The target is NADH-quinone oxidoreductase subunit E from Eubacteriales.

Target sequence: MQINENEVLNERTREILDYYRGLPERSSQEAIVEMLRELQGVHGCISPYVLEQAAEAAGVRDSMVQAICKRYPSLKTTPYSHEIILCTGRNCAAKGSLTVMDELRKRLGVGKNGISEDGTVCLRTRNCLKNCRRAPNVMVDGRMYSGLDAEAILRELKHR

Starting minibinder sequence: SREAREALARGASVHEIGQHLFNVNSKPEEEITDDDIELFEELKRWFKENPEPSPEYEFWMDLIEEEEEFWRDLRERLRTGRGPRHR

The predicted pose of the binder on its target:
């Protein structure tokens, strides 16, 4: 059997879950928050899988853990801090959105999963952002912008 | 529980009442009694009648909203005598 980085992370995860599962106060808010912080350190975020495992270890419903994640901003349910949604429908593509997409992918080092090399940005595409008259359109963290090139979009991220 | 009802009668803080709300929602389903169902309803009523502009109050109200379907379904099952293992 081979030991690799994925197996080490799985073993570490099990160690964390077992420790908190054994606490007399495992269902307390404080214990759950501490466990989630340790799990986030291993996994980068509180993914649905991590959330289910934490709820089982704490002996509470998934909804209780979800509520805690909403209360504590340091507990991330996604691996990234920023989201770019670029319109790549026919109208926006005709006005250069695919060039913007390619430049963003290169400058951020975006892989096939849509996540930048440093892990902080998710780049997604949509066929329509319902603002086609002002193409090309992009949403940055939920705010719509029009006519931005890649440099302007990256500059917008730095203001965050 | 007795401690939660004493806190309600005393007019305790959002923080103290909220801890009782968390505790009743942390009970395993098989340990929940009719008294716990009544307690959840009392705690929910207290929060609705004692609004306060604070992040902690909003947190407890969000928790109530997330858990309300669970408590409603549980109450219905206990009223009819039909739990998952009886169907």

All structures and binding effects described here are model predictions, not experimental measurements.

## Step 1: E67K

The binder swap E67K made predicted binding much weaker, so the starting design remained the reference, meaning the best design so far. On binder helix 4, E67 had formed a salt bridge with target R61, hydrogen bonded to target S63 and rested against target M64. The variant could not be placed reliably, but repulsion between lysine and that arginine is a plausible cause.

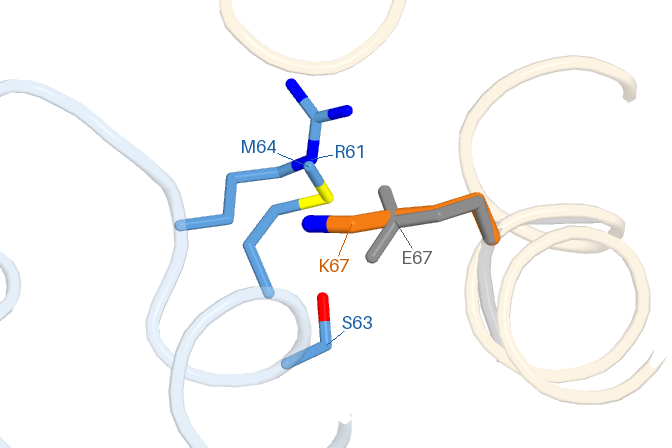
E67K laid onto the earlier design's pose, with the old side chain in gray, the new one in orange and target R61, S63 and M64 in blue. Dashes in these pictures mark polar contacts in a single prediction; some don't hold up in repeat predictions, and the text doesn't count them.

## Step 2: E66K

With E66K the modelled interaction got stronger, and this variant became the reference. Binder E66, also on helix 4, had been paired with target K70. The lysine gave up that salt bridge and put a like charge near K70, but it lay against target Q66 and A67, while binder D62 gained packing and a salt bridge with K70. The new contacts and the replacement charge partner may have outweighed the repulsion.

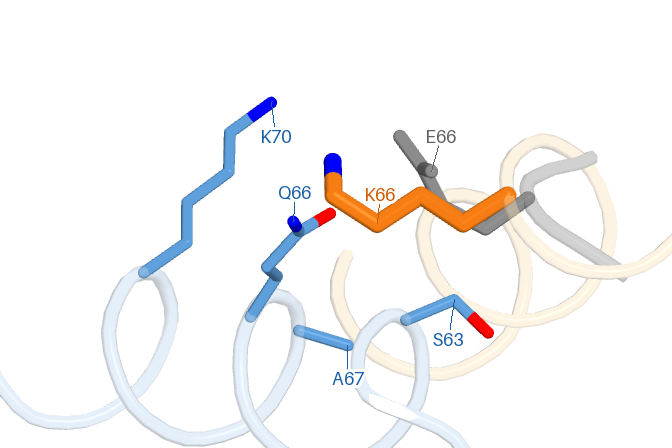
E66K beside target S63, Q66, A67 and K70.

## Step 3: K27E

Predicted binding was far weaker after K27E, and the swap was dropped. K27 sat in a binder loop and only grazed target R61, and the variant gave no trustworthy bound arrangement. An acid near an arginine might have looked attractive, so the contacts do not explain this loss.

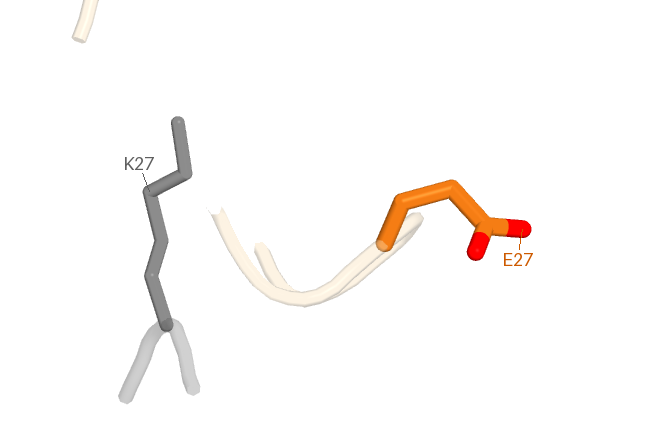
K27E laid onto the earlier design's pose, with no target residue close enough to draw.

## Step 4: L63W

L63W weakened the modelled interaction sharply and was not kept. The leucine on binder helix 4 had made a hydrophobic contact with target M64. Tryptophan is hydrophobic too, but it left the docking uncertain, which suggests that its large, rigid ring did not fit the space.

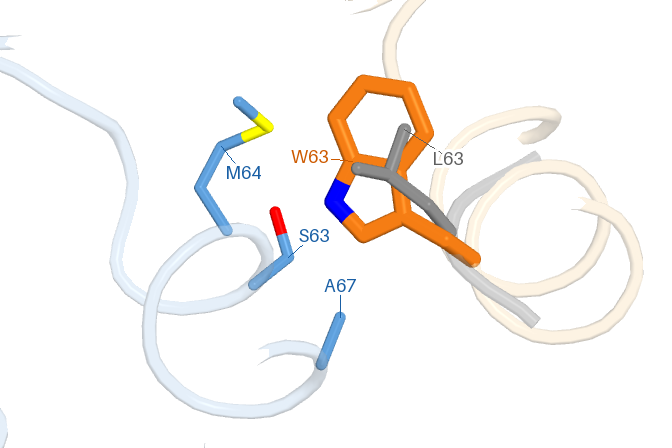
L63W superimposed on the earlier pose, near target S63, M64 and A67.

## Step 5: E67Y

E67Y gave much weaker predicted binding, leaving the reference unchanged. No dependable complex emerged to show what replaced the glutamate's contacts with target R61, S63 and M64. Tyrosine both removes the charge and adds bulk, and this step alone could not separate those effects.

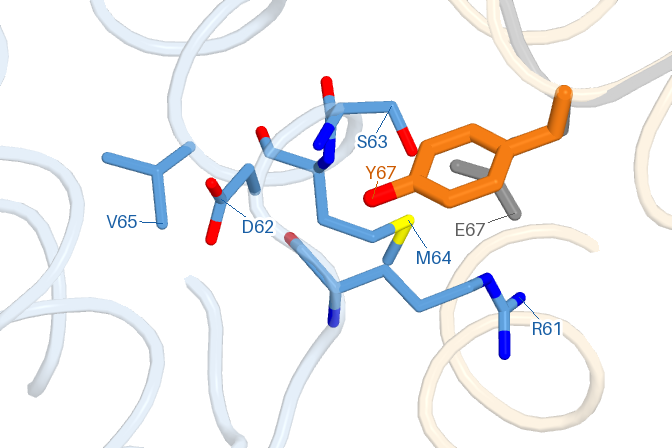
E67Y laid onto the earlier pose, with target R61, D62, S63, M64 and V65.

## Step 6: F70D

The modelled interaction got far weaker with F70D, so phenylalanine stayed. Its ring, on binder helix 4, had lain against target R61. Aspartate could in principle pair with arginine, yet the variant had no well-defined placement. This position probably needed a broad packing surface that a short acid could not supply.

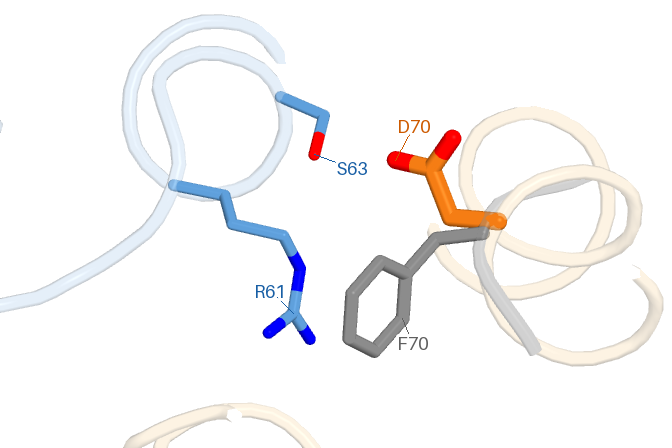
F70D overlaid on the earlier pose, next to target R61 and S63.

## Step 7: F22W

F22W made predicted binding much stronger, and the reference now carried F22W+E66K. On binder helix 2, F22 had touched target S28, Q29, M64 and I68. Tryptophan kept the last three, reached target I32 and hydrogen bonded to the backbone of target S27. Binder K66 also gained contact with target S63. The indole likely suited this patch because it offers both a larger nonpolar face and an NH donor, which phenylalanine lacks.

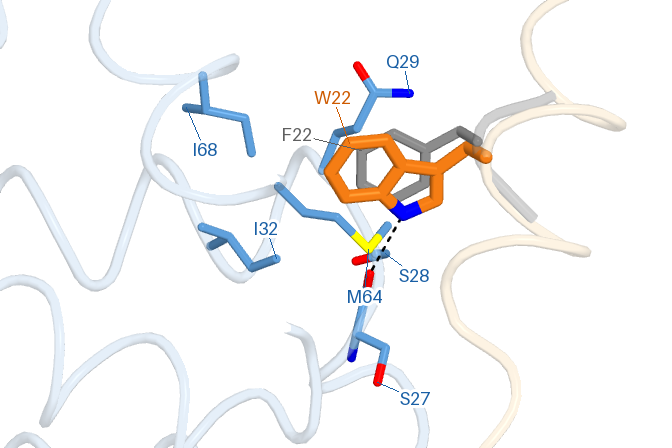
F22W among target S27, S28, Q29, I32, M64 and I68.

## Step 8: E67Y

Repeated on the new reference, E67Y again left predicted binding far weaker and was discarded. Binder E67 had still been engaging target R61, S63 and M64, and the tyrosine variant again could not be docked with confidence. The gain on helix 2 did not rescue this change on helix 4.

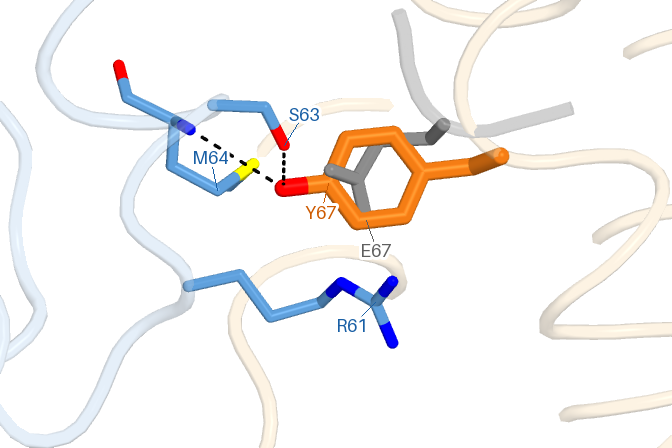
E67Y with target R61, S63 and M64.

## Step 9: S26W

S26W made the modelled interaction weaker and was not carried forward. The serine on binder helix 2 had only skimmed target S27, G59, V60 and M64. Tryptophan packed against target Q29, I32, V60, M64 and I68, largely the patch that binder W22 already used.

W22 lost its bond to the target S27 backbone and its contact with I32, instead hydrogen bonding to target Q29 and touching A67 and R71. Binder F59 also lost contact with target Q29. The two tryptophans appear to have competed for one site.

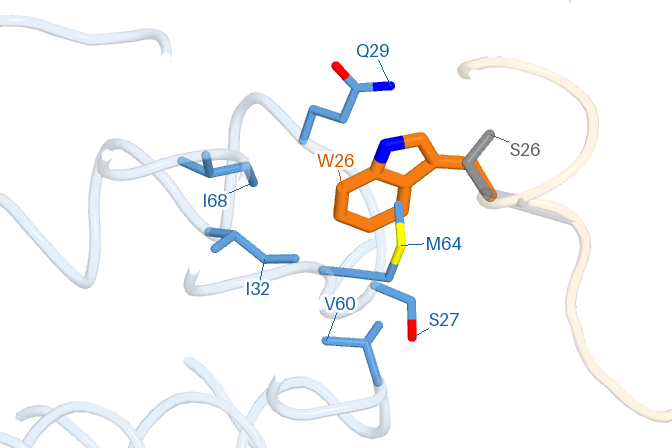
S26W with the old binder laid onto the new pose, showing target S27, Q29, I32, V60, M64 and I68.

## Step 10: F59W

Predicted binding was about the same with F59W, so the reference held. Both rings at this helix 4 position touched target Q29, A67, I68 and R71, and tryptophan added a hydrogen bond to the A67 backbone. Binder N25 gained a hydrogen bond to target R61, and binder E56 a salt bridge with target R71. However, binder W22, D62 and K66 lost packing against target I32, K70 and S63, respectively, so gains and losses may have cancelled.

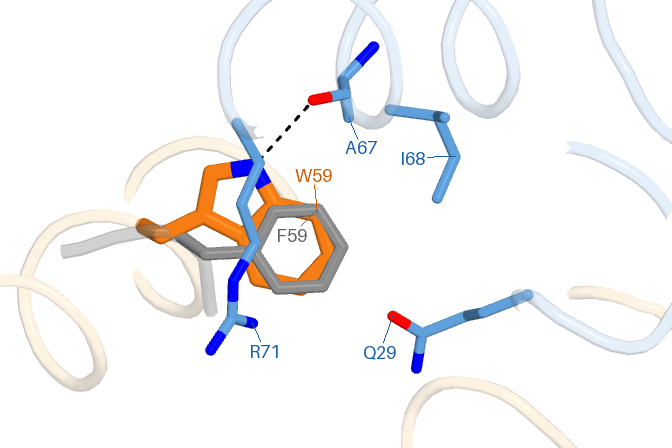
F59W beside target Q29, A67, I68 and R71.

## Step 11: E67A

E67A left the modelled interaction essentially unchanged and was not adopted. Alanine gave up the salt bridge with target R61 and the contacts with target S63 and M64, keeping only a faint touch on R61. Binder N25 gained a hydrogen bond to that arginine, perhaps compensating. The salt bridge thus looked dispensable, and the earlier losses here more likely came from added bulk or positive charge.

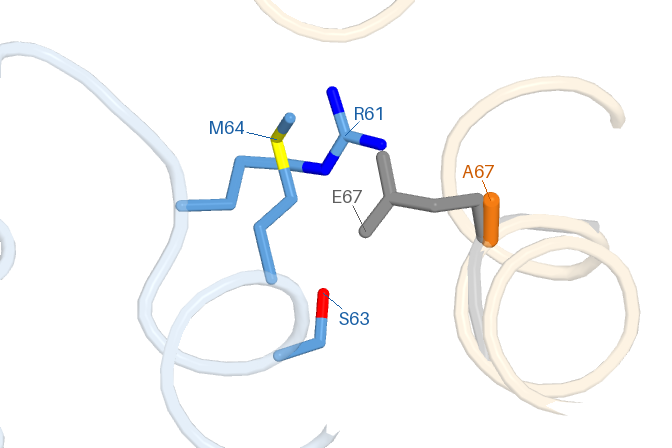
E67A near target R61, S63 and M64.

## Step 12: F59D

After F59D, predicted binding stayed roughly level, and the reference kept F59. Aspartate lost the ring's contacts with target Q29, A67 and I68 but still lay against target R71, now with a salt bridge. Binder Q19 gained a hydrogen bond to target Q29 and binder L63 reached target A67, while binder K66 left target S63. Charge pairing may have stood in for aromatic packing.

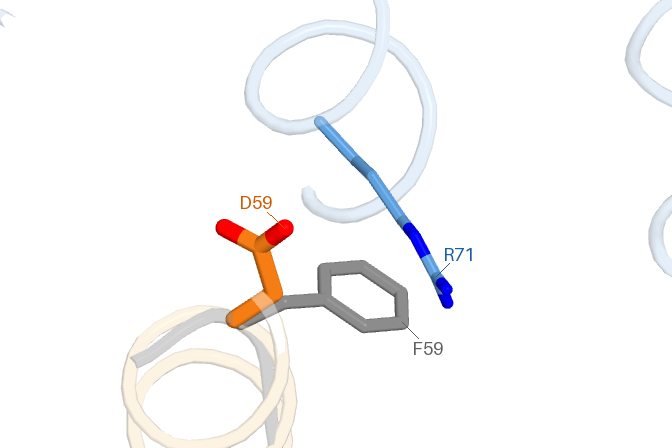
F59D and target R71, with the old binder laid onto the new pose.

## Step 13: P55D

P55D made no clear difference to the modelled interaction and was set aside. In the reference, this proline on binder helix 4 only brushed target R71, and aspartate made no lasting contact with the target. Placing an acid in the arginine's neighborhood was not enough to form a salt bridge.

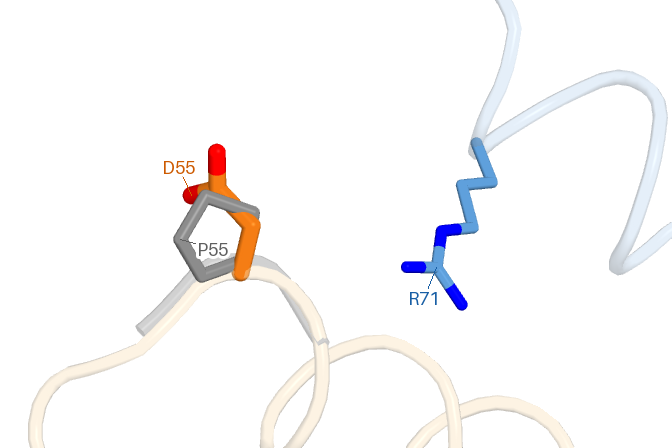
P55D shown with target R71.

## Step 14: N25E

With N25E, predicted binding was much as before, and the reference stood. Both residues at this helix 2 position packed against target M64 and hydrogen bonded to target R61 through their own backbone. The added charge produced no salt bridge. Elsewhere, binder L63 picked up target A67 and binder K66 lost target S63.

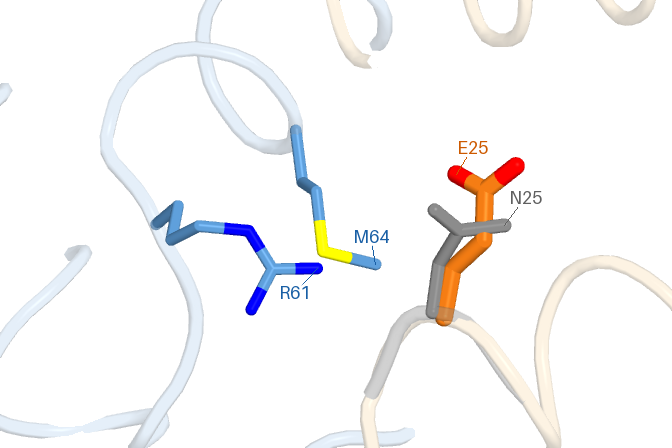
N25E next to target R61 and M64.

## Step 15: Q19L

The modelled interaction held about steady with Q19L, which was not retained. Glutamine and leucine on binder helix 2 each made only glancing contact with target Q29, so the more hydrophobic side chain probably had little surface to bury.

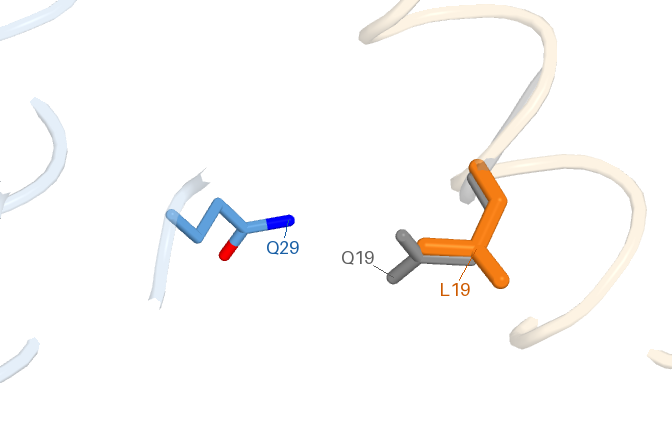
Q19L shown with target Q29.

## Step 16: E67W

E67W greatly weakened predicted binding, so glutamate stayed. Where binder E67 had fitted against target R61, S63 and M64, tryptophan yielded no convincing complex. Together with the tyrosine and alanine results, this pointed to a site with too little room for an aromatic ring.

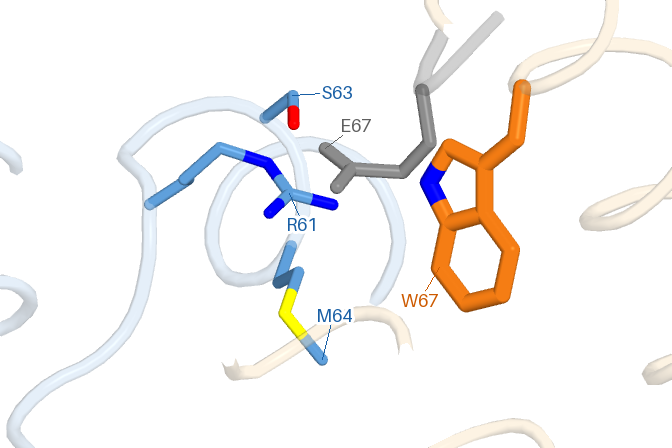
E67W beside target R61, S63 and M64.

## Step 17: W22I

The modelled interaction became much weaker with W22I, and the swap was rejected. Binder W22 had bonded to the target S27 backbone while covering target Q29, I32, M64 and I68. The variant's position on the target was unresolved, but isoleucine has no side-chain donor and is presumably too short to span that patch.

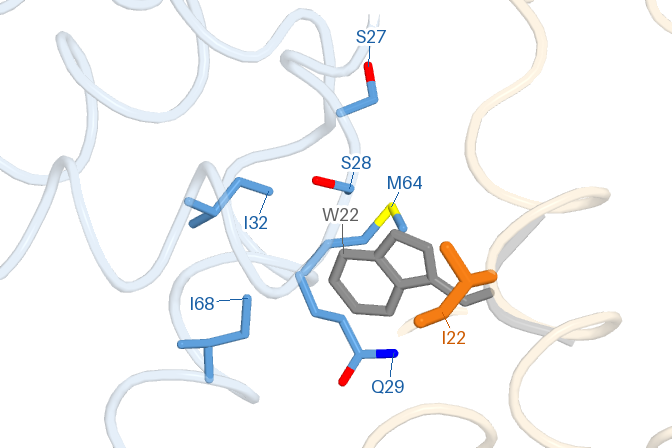
W22I laid onto the earlier pose, among target S27, S28, Q29, I32, M64 and I68.

## Step 18: N25L

N25L left predicted binding about where it was, and the reference did not change. Leucine preserved the backbone hydrogen bond to target R61 and the packing against target M64. As with glutamate here, binder L63 gained target A67 and binder K66 lost target S63. The tolerance probably arose because a backbone bond needs no particular side chain.

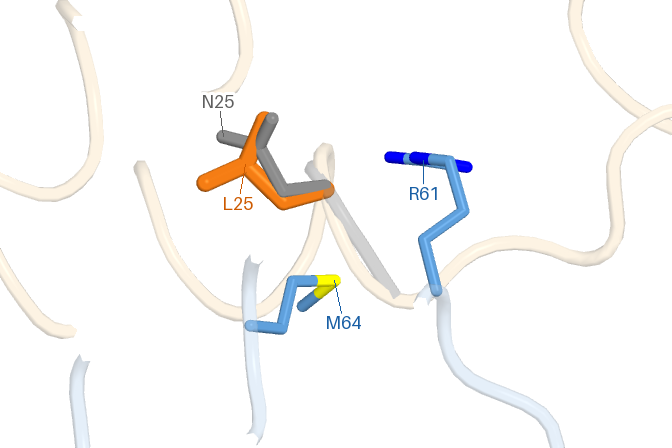
N25L next to target R61 and M64.

## The resulting design

The best design of the series was F22W+E66K, with a confidently modelled interface and much stronger predicted binding than the start.

Final sequence: SREAREALARGASVHEIGQHLWNVNSKPEEEITDDDIELFEELKRWFKENPEPSPEYEFWMDLIEKEEEFWRDLRERLRTGRGPRHR

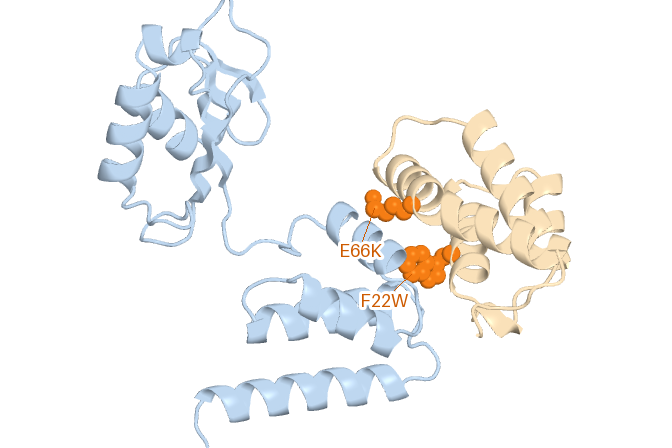
The whole final complex, with the target in pale blue, the binder in pale orange and the side chains changed by F22W+E66K as orange spheres.

## What this target wants

On binder helix 2, the predictions favored tryptophan at position 22, covering target Q29, I32, M64 and I68 and bonding to the S27 backbone. On helix 4, they favored keeping leucine at 63 against target M64 and phenylalanine at 70 against target R61, although each was compared with only one alternative. Lysine was preferred to glutamate at 66, with binder D62 pairing with target K70.

Binder position 67 accepted glutamate or alanine, and 59 accepted either an aromatic ring or an acid facing target R71. Positions 19, 25 and 55 tolerated the swaps tried.

For stronger predicted binding, the things to avoid in the binder were isoleucine at 22, a competing tryptophan at 26, tryptophan at 63, lysine or a large ring at 67, and an acid at 27 or 70.